# Fitting an antibody Fv to a DUF1801 domain protein

The chemical problem at this site was that greasy and charged groups sat side by side. The target, a DUF1801 domain-containing protein from Actinomycetes, presented exposed aromatic rings among arginines, lysines and acidic residues, spread over helices, strands and loops. A binder had to cover the nonpolar surfaces without stranding the polar groups next to them.

Target sequence: MDEAVRRYRDEIAGPHQPLFDRLHRLILTTCPDAEVALSYGMPTYRVGTRRLNVGAWKHGLSLYVSPNRDGGFSTRHPELAAGKGTIKLSTDAAAGISDKEFQDLIRAALCN

Starting Fv: VH: EVQLVQSGAEVKKPGASVKVSCKASGYTSSSLNAYWVRQAPGQGLEWIGEIRTFEDEINFNEKFKSRATLTVDTSTSTAYLELSSLRSEDTAVYYCARMDIDTYWGQGTLVTVSS VL: DIQMTQSPSSLSASVGDRVTITCKASQNVNSMLAWFQQKPGKAPKGLIRSADALQSGVPSRFSGSGSGTDFTLTISSLQPEDFATYYCQQYFNGVFTFGQGTKVEIK

Here is the predicted structure of the unmutated complex.
């Protein structure tokens, strides 16, 4: 893990760190060619021209994806959608979402 | 700790170019994302553009797009702003900034454009 | 481009006062908003990132709030060293913009 990304992770509020670790693992196992760096103060994952950003907020993490490349995630979870490709995951809501469903989102966003 | 050190003050004539450097230190990431801001005397902060080495992207304020060039030398961790066709209204302090987790700013480079 | 409008443009306050500065974006920037402090002759200094997260070393009397289009910087008990100009900045898309600044003067 890039040192800047590790520092970002360590500064996330403790209750939300396990969700970051879960998403980080799922992104890299789903899209093994993904690279990660800190961009605009948040972890950014990239494969070619595609990106997925992960940022912390008060109650969990936000995912920033292209609106048309979320594999239908926002349609299935409209309560988590905040428009323009933003998915706001409270840590509690994320516990109810399967790894498979996150992997489908990640695959649509980063790797076909 | 991240530190941004900029090149020294410049005095230029109208029509000339200036190249300001911004060397990052204390940063261990392989990428260098930097943005540039200027401040004319008595004025607010004006964004010029950014370079994102990780994303391979450069974005500009449209006001500067035809005259500004942003580059990075990754071997020296140094970002550069070149501004061409200088006018007297380009007289300002030019800052580089980097948003790691926190935002760090260079000390500023005064560019004076006078005939 | 996303325009950022700060209010007020300037204010005068006494040591110990609660100071509130607002910043309004012309469109949704989520929580991608920063606040900076700038003292005369100095580079800007980061105060708040992500709308409400204090940067390292910033005193706890500073706080940020808001999301979407309406944001607030609060200084709970103004100190003499807080005499400065304050800027908000959105970084939501690839074209960043600053508010015009708010000058805080100590009476």
């Amino acid at each position: 893990m890039d040192e800047a990304v590790r520092r970002y992770r360590d500064e996330i509020a403790g209750p939300h760190q396990p969700l970051f670790d879960r998403l980080h693992r799922l992104i890299l196992t789903t899209c093994p060619d993904a690279e990660v760096a800190l961009s605009y103060g948040m972890p950014t994952y990239r494969v070619g021209t595609r990106r997925l950003n992960v940022g912390a907020w008060k109650h969990g993490l936000s995912l920033y994806v292209s609106p048309n490349r979320d594999g239908g995630f926002s349609t299935r979870h409209p309560e988590l959608a905040a428009g323009k490709g933003t998915i706001k995951l409270s840590t509690d809501a994320a516990a109810g979402i399967s790894d498979k469903e996150f992997q489908d989102l990640i695959r649509a966003a980063l790797c076909n | 700790e991240v530190q941004l050190v900029q090149s020294g003050a410049e005095v230029k004539k109208p029509g000339a170019s200036v190249k300001v450097s911004c060397k990052a230190s204390g940063y261990t990431s392989s990428s260098l994302n930097a943005y540039w801001v200027r401040q004319a005397p008595g004025q607010g902060l004006e964004w010029i553009g950014e370079i994102r080495t990780f994303e391979d992207e450069i974005n500009f304020n449209e006001k500067f797009k035809s005259r500004a060039t942003l580059t990075v030398d990754t071997s020296t961790s140094t970002a550069y702003l070149e501004l061409s066709s200088l006018r007297s209204e380009d007289t300002a302090v030019y800052y580089c900034a980097r948003m790691d987790i926190d935002t760090y700013w260079g000390q500023g480079t005064l560019v004076t454009v006078s005939s | 481009d996303i325009q950022m409008t700060q209010s007020p443009s300037s204010l005068s306050a006494s040591v110990g006062d609660r100071v509130t500065i607002t910043c309004k974006a012309s469109q949704n920037v989520n929580s991608m908003l920063a606040w900076f402090q700038q003292k005369p002759g100095k580079a800007p200094k980061g105060l708040i990132r992500s709308a409400d997260a204090l940067q390292s070393g910033v005193p706890s009397r500073f706080s940020g709030s808001g999301s979407g289009t309406d944001f607030t910087l609060t200084i709970s008990s103004l100190q003499p060293e807080d005499f400065a100009t304050y800027y908000c900045q959105q970084y939501f898309n690839g074209v960043f913009t600053f508010g015009q600044g708010t000058k805080v003067e100590i009476k």

All structures and binding changes here came from computer modelling, and none were measured. Numbering is sequential along each chain. Binder residues are marked HC (heavy chain) or LC (light chain), and unmarked residues belong to the target.

## The target's N-terminal helix

Round 1 tried HC T28K in CDR-H1, which was predicted to perform on par with the running best, at that point the starting design. The threonine had rested against target E3. The lysine lost that contact and lay near R7, another positive charge. This apparently cost little, perhaps because the side chain could turn toward solvent. The threonine stayed.

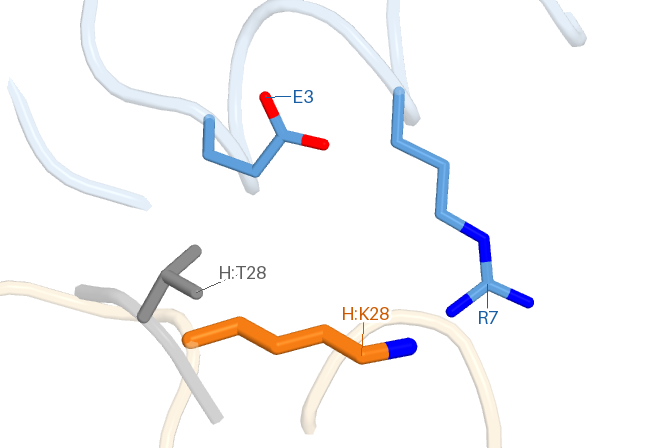
HC T28K near target E3 and R7, with the old side chain in gray, the new one in orange and target residues in blue. The close-ups each come from a single predicted structure, whose polar contacts are dashed; only those that persist from model to model count as bonds in the text.

## The light chain and the surface around target W57

In round 2, the LC A53L variant was predicted to be a stronger binder than the running best, and replaced it. The CDR-L2 alanine had made no consistent contact, whereas leucine just reached target A56. Elsewhere, LC N30 packed against T86 and LC S31 hydrogen-bonded to K88, while HC M99 lost touch with G41. The direct contact was so light that some of the benefit may have come from the light chain seating differently.

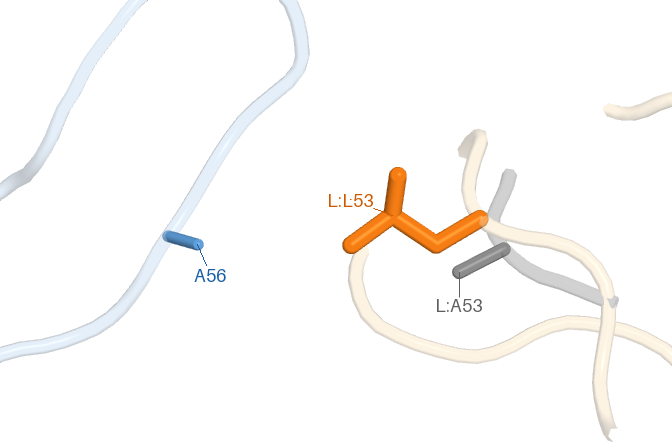
LC A53L beside target A56.

Round 3 added LC S31H in CDR-L1, which was expected to make binding much tighter. Serine had offered a hydrogen bond to target K88, while histidine packed against both K88 and W57. An imidazole can lie against an indole or a lysine's carbon chain and still tolerate polar neighbours, which plausibly suited this spot. LC Q27 also gained a hydrogen bond to K84, LC N28 gained one to the A82 backbone, and LC M32 settled against Y40. The running best now carried LC A53L and LC S31H.

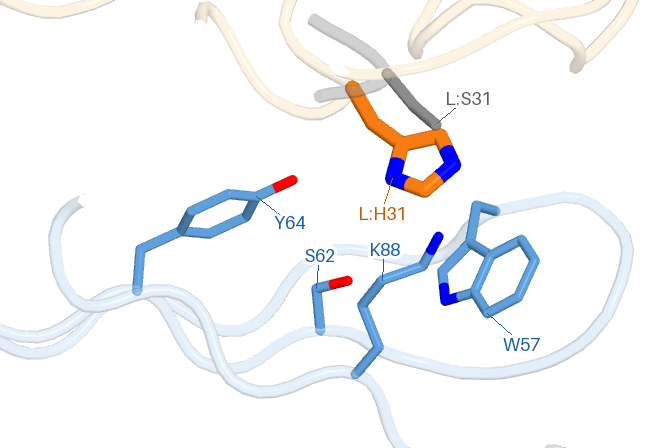
LC S31H with target W57, S62, Y64 and K88.

Round 4 paired HC M99S with LC H31L, which, per the model, greatly impaired recognition of the target. The CDR-H3 methionine had lain against target Y40, but the short serine only grazed G41. Leucine kept the histidine's contacts with W57 and K88, although LC S50 lost its hydrogen bond to the A56 backbone. Either mutation could have been responsible, and neither was kept.

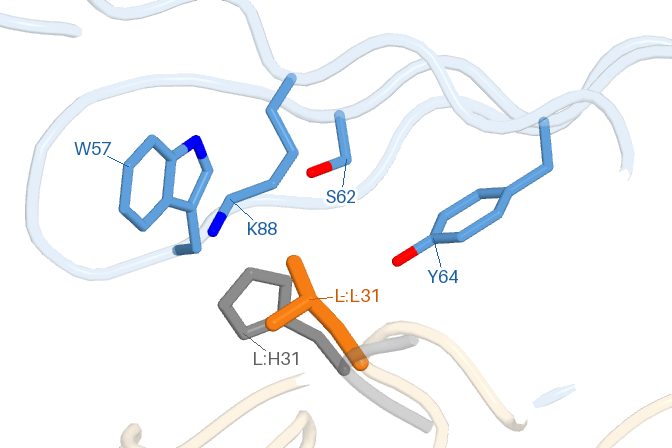
LC H31L with target W57, S62, Y64 and K88.

## CDR-H2 and the central strands

Round 5 brought HC F54L and HC E57Q, a pair predicted to worsen binding severely. The phenylalanine had spread across target E35, V36, A37, T44 and R46, with its backbone hydrogen-bonded to R46, and the glutamate had formed a salt bridge with R51. Leucine has no flat face, and glutamine has no charge. The variant could not be placed reliably, so its contacts and the share of each mutation remained unknown. Both were dropped.

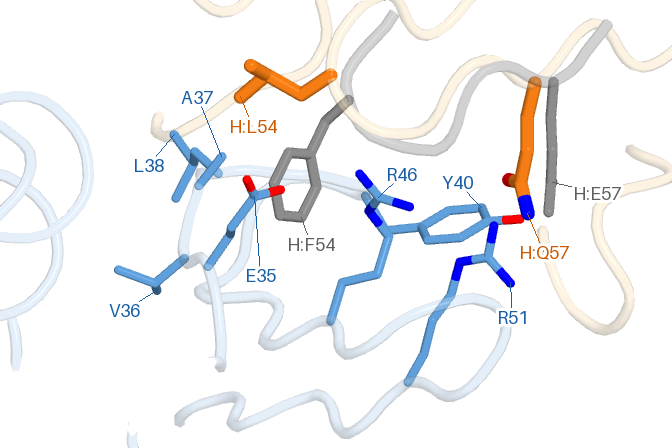
HC F54L and HC E57Q, laid onto the earlier pose, with target E35, V36, A37, R46 and R51.

Round 6 combined LC M32E and LC L53I, and the variant was predicted to perform far worse than the running best. LC M32 had nestled among target Y40, M42 and Y64, and LC L53 had by now come to lie on A56, W57 and K58. The Fv adopted a different pose, with the glutamate bonding to S39 and R46 and the isoleucine against Y64, V65 and G85. A charge in that nonpolar cluster could explain the move, but isoleucine's branching could have contributed too. The pair was rejected despite its new salt bridge.

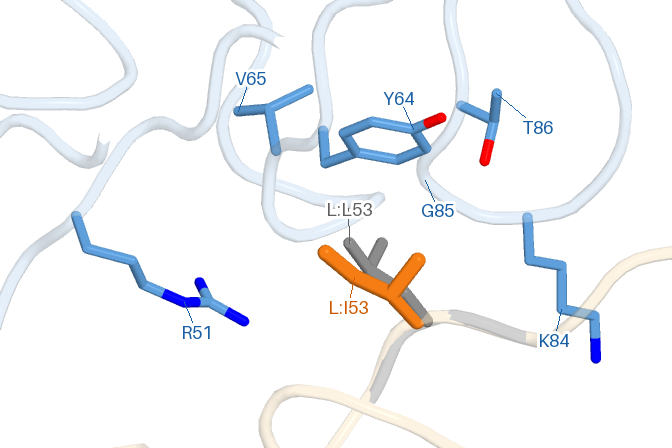
LC L53I near target Y64, V65 and G85, with the old binder laid onto the new pose.

In round 7, the variant with HC E55L and LC H31W came out as a much weaker predicted binder than the running best. HC E55 had hydrogen-bonded to target S39 and leaned on R51, and leucine could not supply that bond. Tryptophan put a much larger ring where histidine had met W57 and K88. No dependable pose emerged to distinguish these possible causes, and both mutations were discarded.

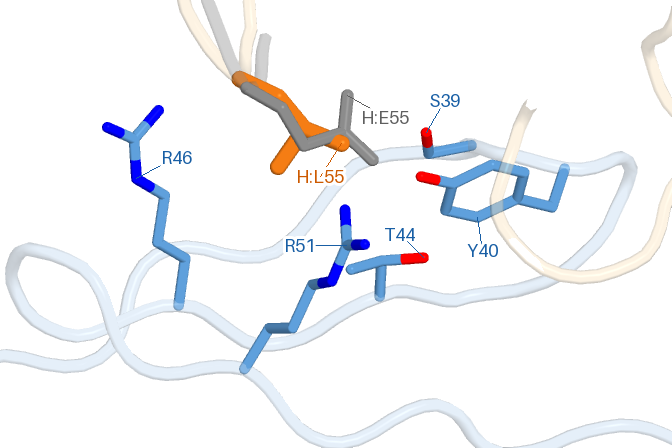
HC E55L with target S39, Y40, T44, R46 and R51.

Round 8 introduced HC E50R, which was expected to weaken binding sharply. This CDR-H2 glutamate had hydrogen-bonded to target Y40 in the starting design but only brushed it in the running best. With arginine, the model found no convincing arrangement. So faint a contact hardly explained the loss, though a longer, oppositely charged side chain may have disturbed the neighbouring loops. The glutamate stayed.

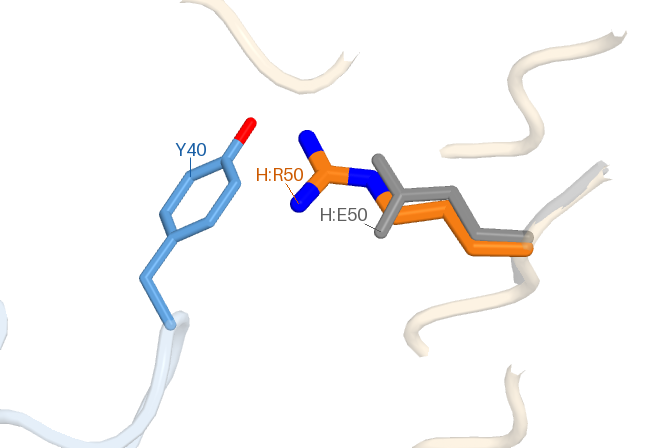
HC E50R, laid onto the earlier pose, beside target Y40.

## CDR-H1, CDR-L1 and the light-chain framework

Round 9 tested HC T28L, which the model suggested left recognition of the target intact. In the running best, the threonine packed on target E3 and hydrogen-bonded to R7, whereas leucine merely skimmed R7. Together with the lysine result, this suggested that those contacts contributed little. The mutation was not adopted.

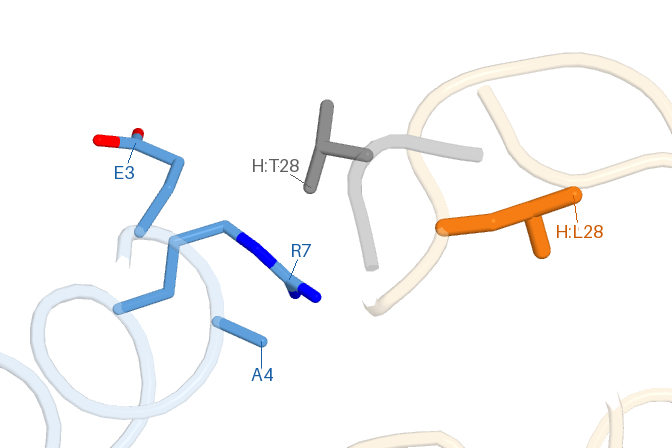
HC T28L near target E3, A4 and R7.

Round 10 took up LC H31F, which tended to worsen predicted binding by a wide margin. Phenylalanine kept the contact with target K88 but lost W57. CDR-L2 loosened too: LC S50 lost its bond to the A56 backbone, and LC D52 lost both its packing on K58 and its bond to that residue's backbone. An aromatic ring alone was apparently not enough, and histidine was retained.

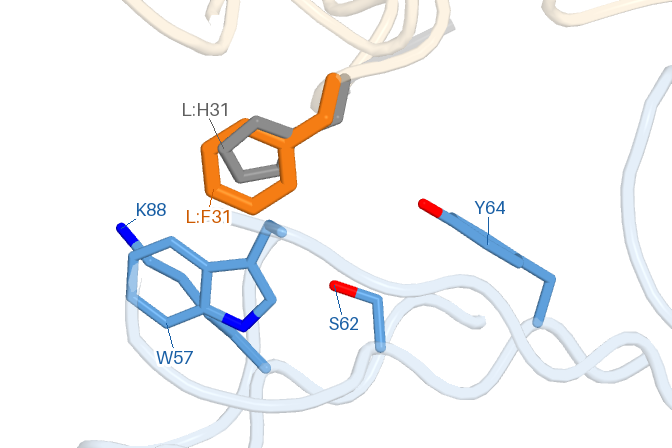
LC H31F with target W57, S62, Y64 and K88.

Round 11 put HC F54K together with LC R49F, and the variant was predicted to perform far worse than the running best. Lysine replaced the ring on the target's strands with a positive charge, at a position next to R46. LC R49, a framework residue, had been only lightly touching Y8 and E11. The modelled complex was too uncertain to show new contacts or apportion blame, and neither mutation was kept.

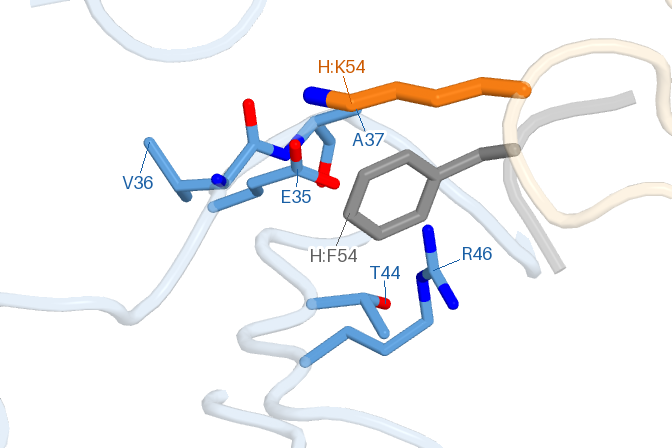
HC F54K, laid onto the earlier pose, with target E35, V36, A37, T44 and R46.

In round 12, HC S29Q with LC R49N gave a far weaker predicted binder than the running best, and was set aside. The CDR-H1 serine had sat at the fringe of target D2 and A4, where glutamine would need more room. Asparagine removed the light chain's positive charge near E11. No trustworthy pose was found, and the slight original contacts did not account for so large a drop.

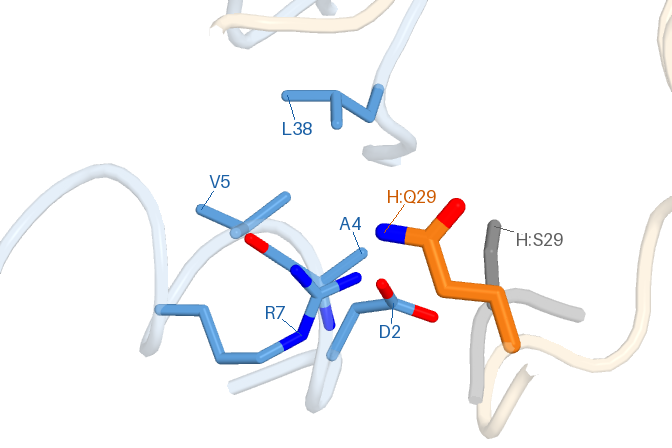
HC S29Q, laid onto the earlier pose, near target D2, A4 and R7.

Round 13 made the mutation LC H31Y, which was expected to leave binding much weaker. Tyrosine preserved the packing on target W57 and K88 and added a hydrogen bond to K88, while HC E55 gained a salt bridge with R51. However, HC T28 lost E3 and R7, and LC Q27 lost its bond to K84. The local contacts did not explain the result, but the distant changes hinted that the bigger ring shifted the whole Fv. Histidine stayed, perhaps favored for being both compact and polar.

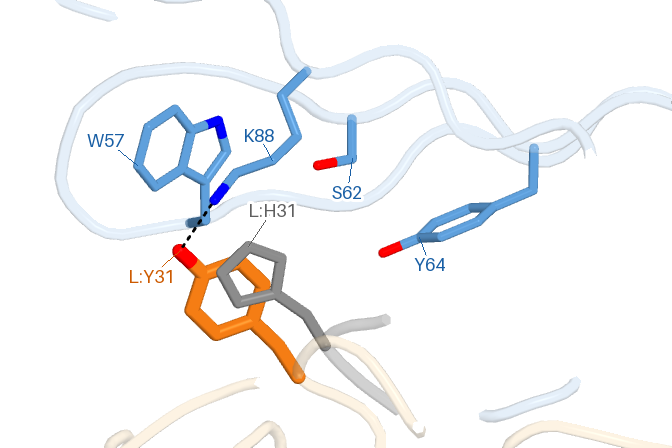
LC H31Y with target W57, S62, Y64 and K88.

## Around target R51, E11 and the A82 loop

Round 14 shortened a CDR-H2 side chain with HC E57D, which, according to the model, badly impaired recognition. Aspartate still formed the salt bridge with target R51. Yet R7 lost its hydrogen bond to HC T28 and its salt bridge with HC D100, and LC M32 came off Y40. One possible reading was that reaching R51 with a shorter arm pulled the rest of the interface out of line. Glutamate was kept.

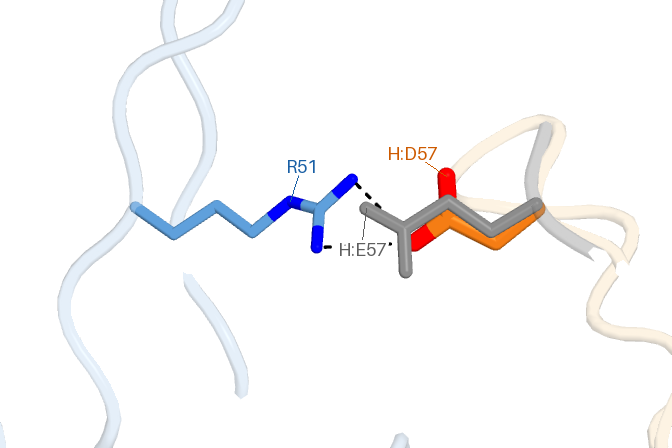
HC E57D beside target R51.

Round 15 considered LC R49L alone, which was predicted to worsen binding greatly and was rejected. The arginine only grazed target Y8 and E11 in the running best, although it had formed a salt bridge with E11 at the start. The leucine variant had no well-defined pose, like the earlier variants lacking this arginine. Its charge or its support of nearby loops may have mattered more than its contacts suggested.

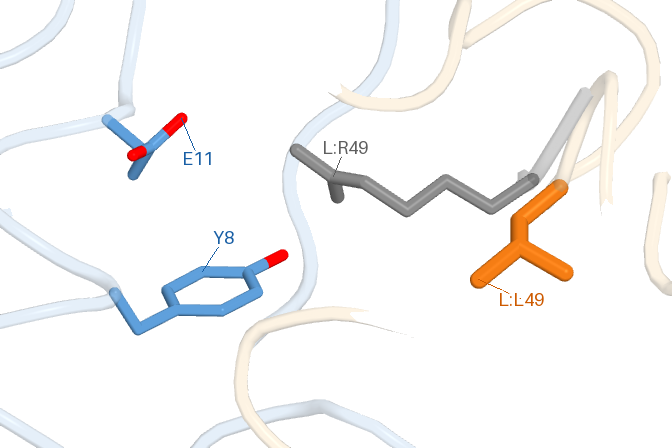
LC R49L, laid onto the earlier pose, near target Y8 and E11.

In round 16, the LC L53F variant was predicted to perform far worse than the running best. Phenylalanine still touched target A56 and W57 but lost leucine's contact with K58. HC Y35 and HC E50 gained contacts with Y40, while LC M32 left Y40, LC S50 lost its bond to the A56 backbone, and HC T28 lost its bond to R7. The rigid ring probably fitted less well and displaced its neighbours, so leucine stayed.

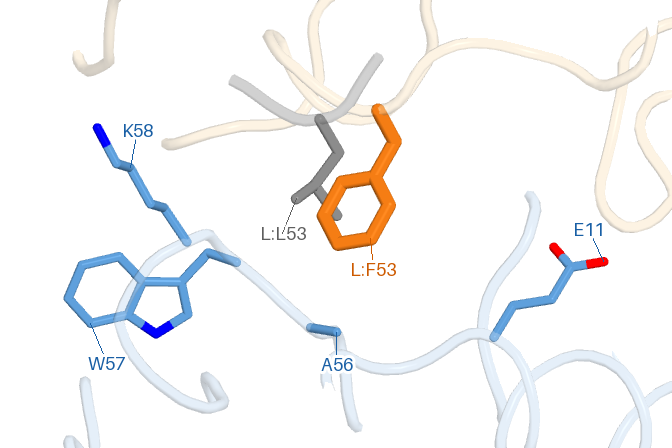
LC L53F with target E11, A56, W57 and K58.

Round 17 joined HC T28I with LC N28F, giving a predicted stronger binder that became the running best. Isoleucine packed on target E3 and R7, giving up threonine's hydrogen bond. In CDR-L1, phenylalanine traded asparagine's contacts with the A82 backbone and K84 for packing on A82 and T86. LC N30 moved its hydrogen bonding from T86 to S62 and Y64 and packed on Y64, while LC G94 lost a backbone bond to Y40. The tolerance of HC position 28 made the phenylalanine a tempting explanation, but neither mutation was tested alone.

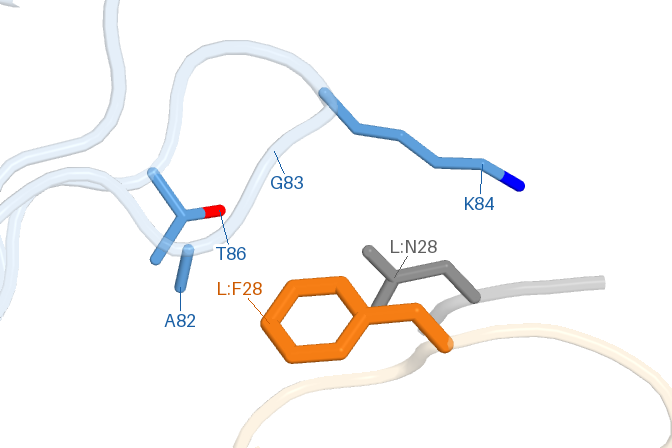
LC N28F with target A82, G83, K84 and T86.

## What the target wanted

The best design overall carried HC T28I, LC N28F, LC S31H and LC A53L. It was predicted to bind far better than the starting Fv, with a confidently modelled interface.

Final Fv: VH: EVQLVQSGAEVKKPGASVKVSCKASGYISSSLNAYWVRQAPGQGLEWIGEIRTFEDEINFNEKFKSRATLTVDTSTSTAYLELSSLRSEDTAVYYCARMDIDTYWGQGTLVTVSS VL: DIQMTQSPSSLSASVGDRVTITCKASQFVNHMLAWFQQKPGKAPKGLIRSADLLQSGVPSRFSGSGSGTDFTLTISSLQPEDFATYYCQQYFNGVFTFGQGTKVEIK

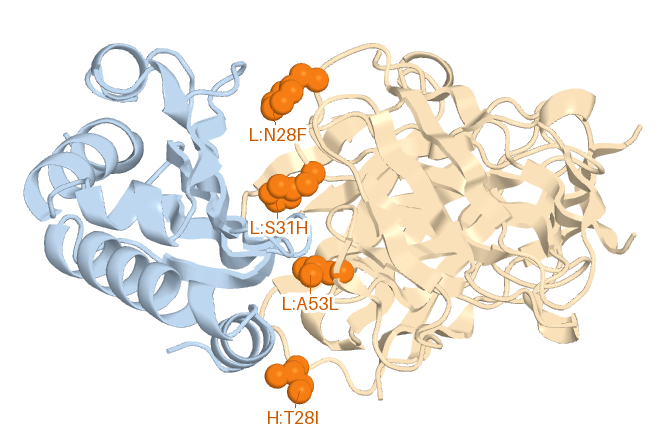
The whole final complex, with the target in pale blue, the binder in pale orange and side chains that differ from the start as orange spheres.

The predictions favored closely sized side chains around target W57. LC position 31 did best with histidine, which in the final model packed on W57 and hydrogen-bonded to S62, and LC position 53 did best with leucine against W57 and K58. Phenylalanine at either position, or tyrosine at LC position 31, was strongly disfavored. Nonpolar residues were favored as a pair at the edges, with LC F28 on A82 and T86 and HC I28 on the helix, though that heavy-chain position accepted several chemistries.

The predictions also favored keeping a full-length glutamate at HC position 57 for target R51, the acidic HC E50 near Y40, and LC R49 opposite E11. HC F54 on the strands, HC E55 at S39, and HC M99 and LC M32 around Y40 looked like the rest of the core, although they were only changed in pairs. The moves to avoid were reversing the charge of HC E50, removing LC R49, and altering the size of a well-fitted side chain, since even a variant that kept its salt bridge or added a hydrogen bond could be predicted to bind far worse.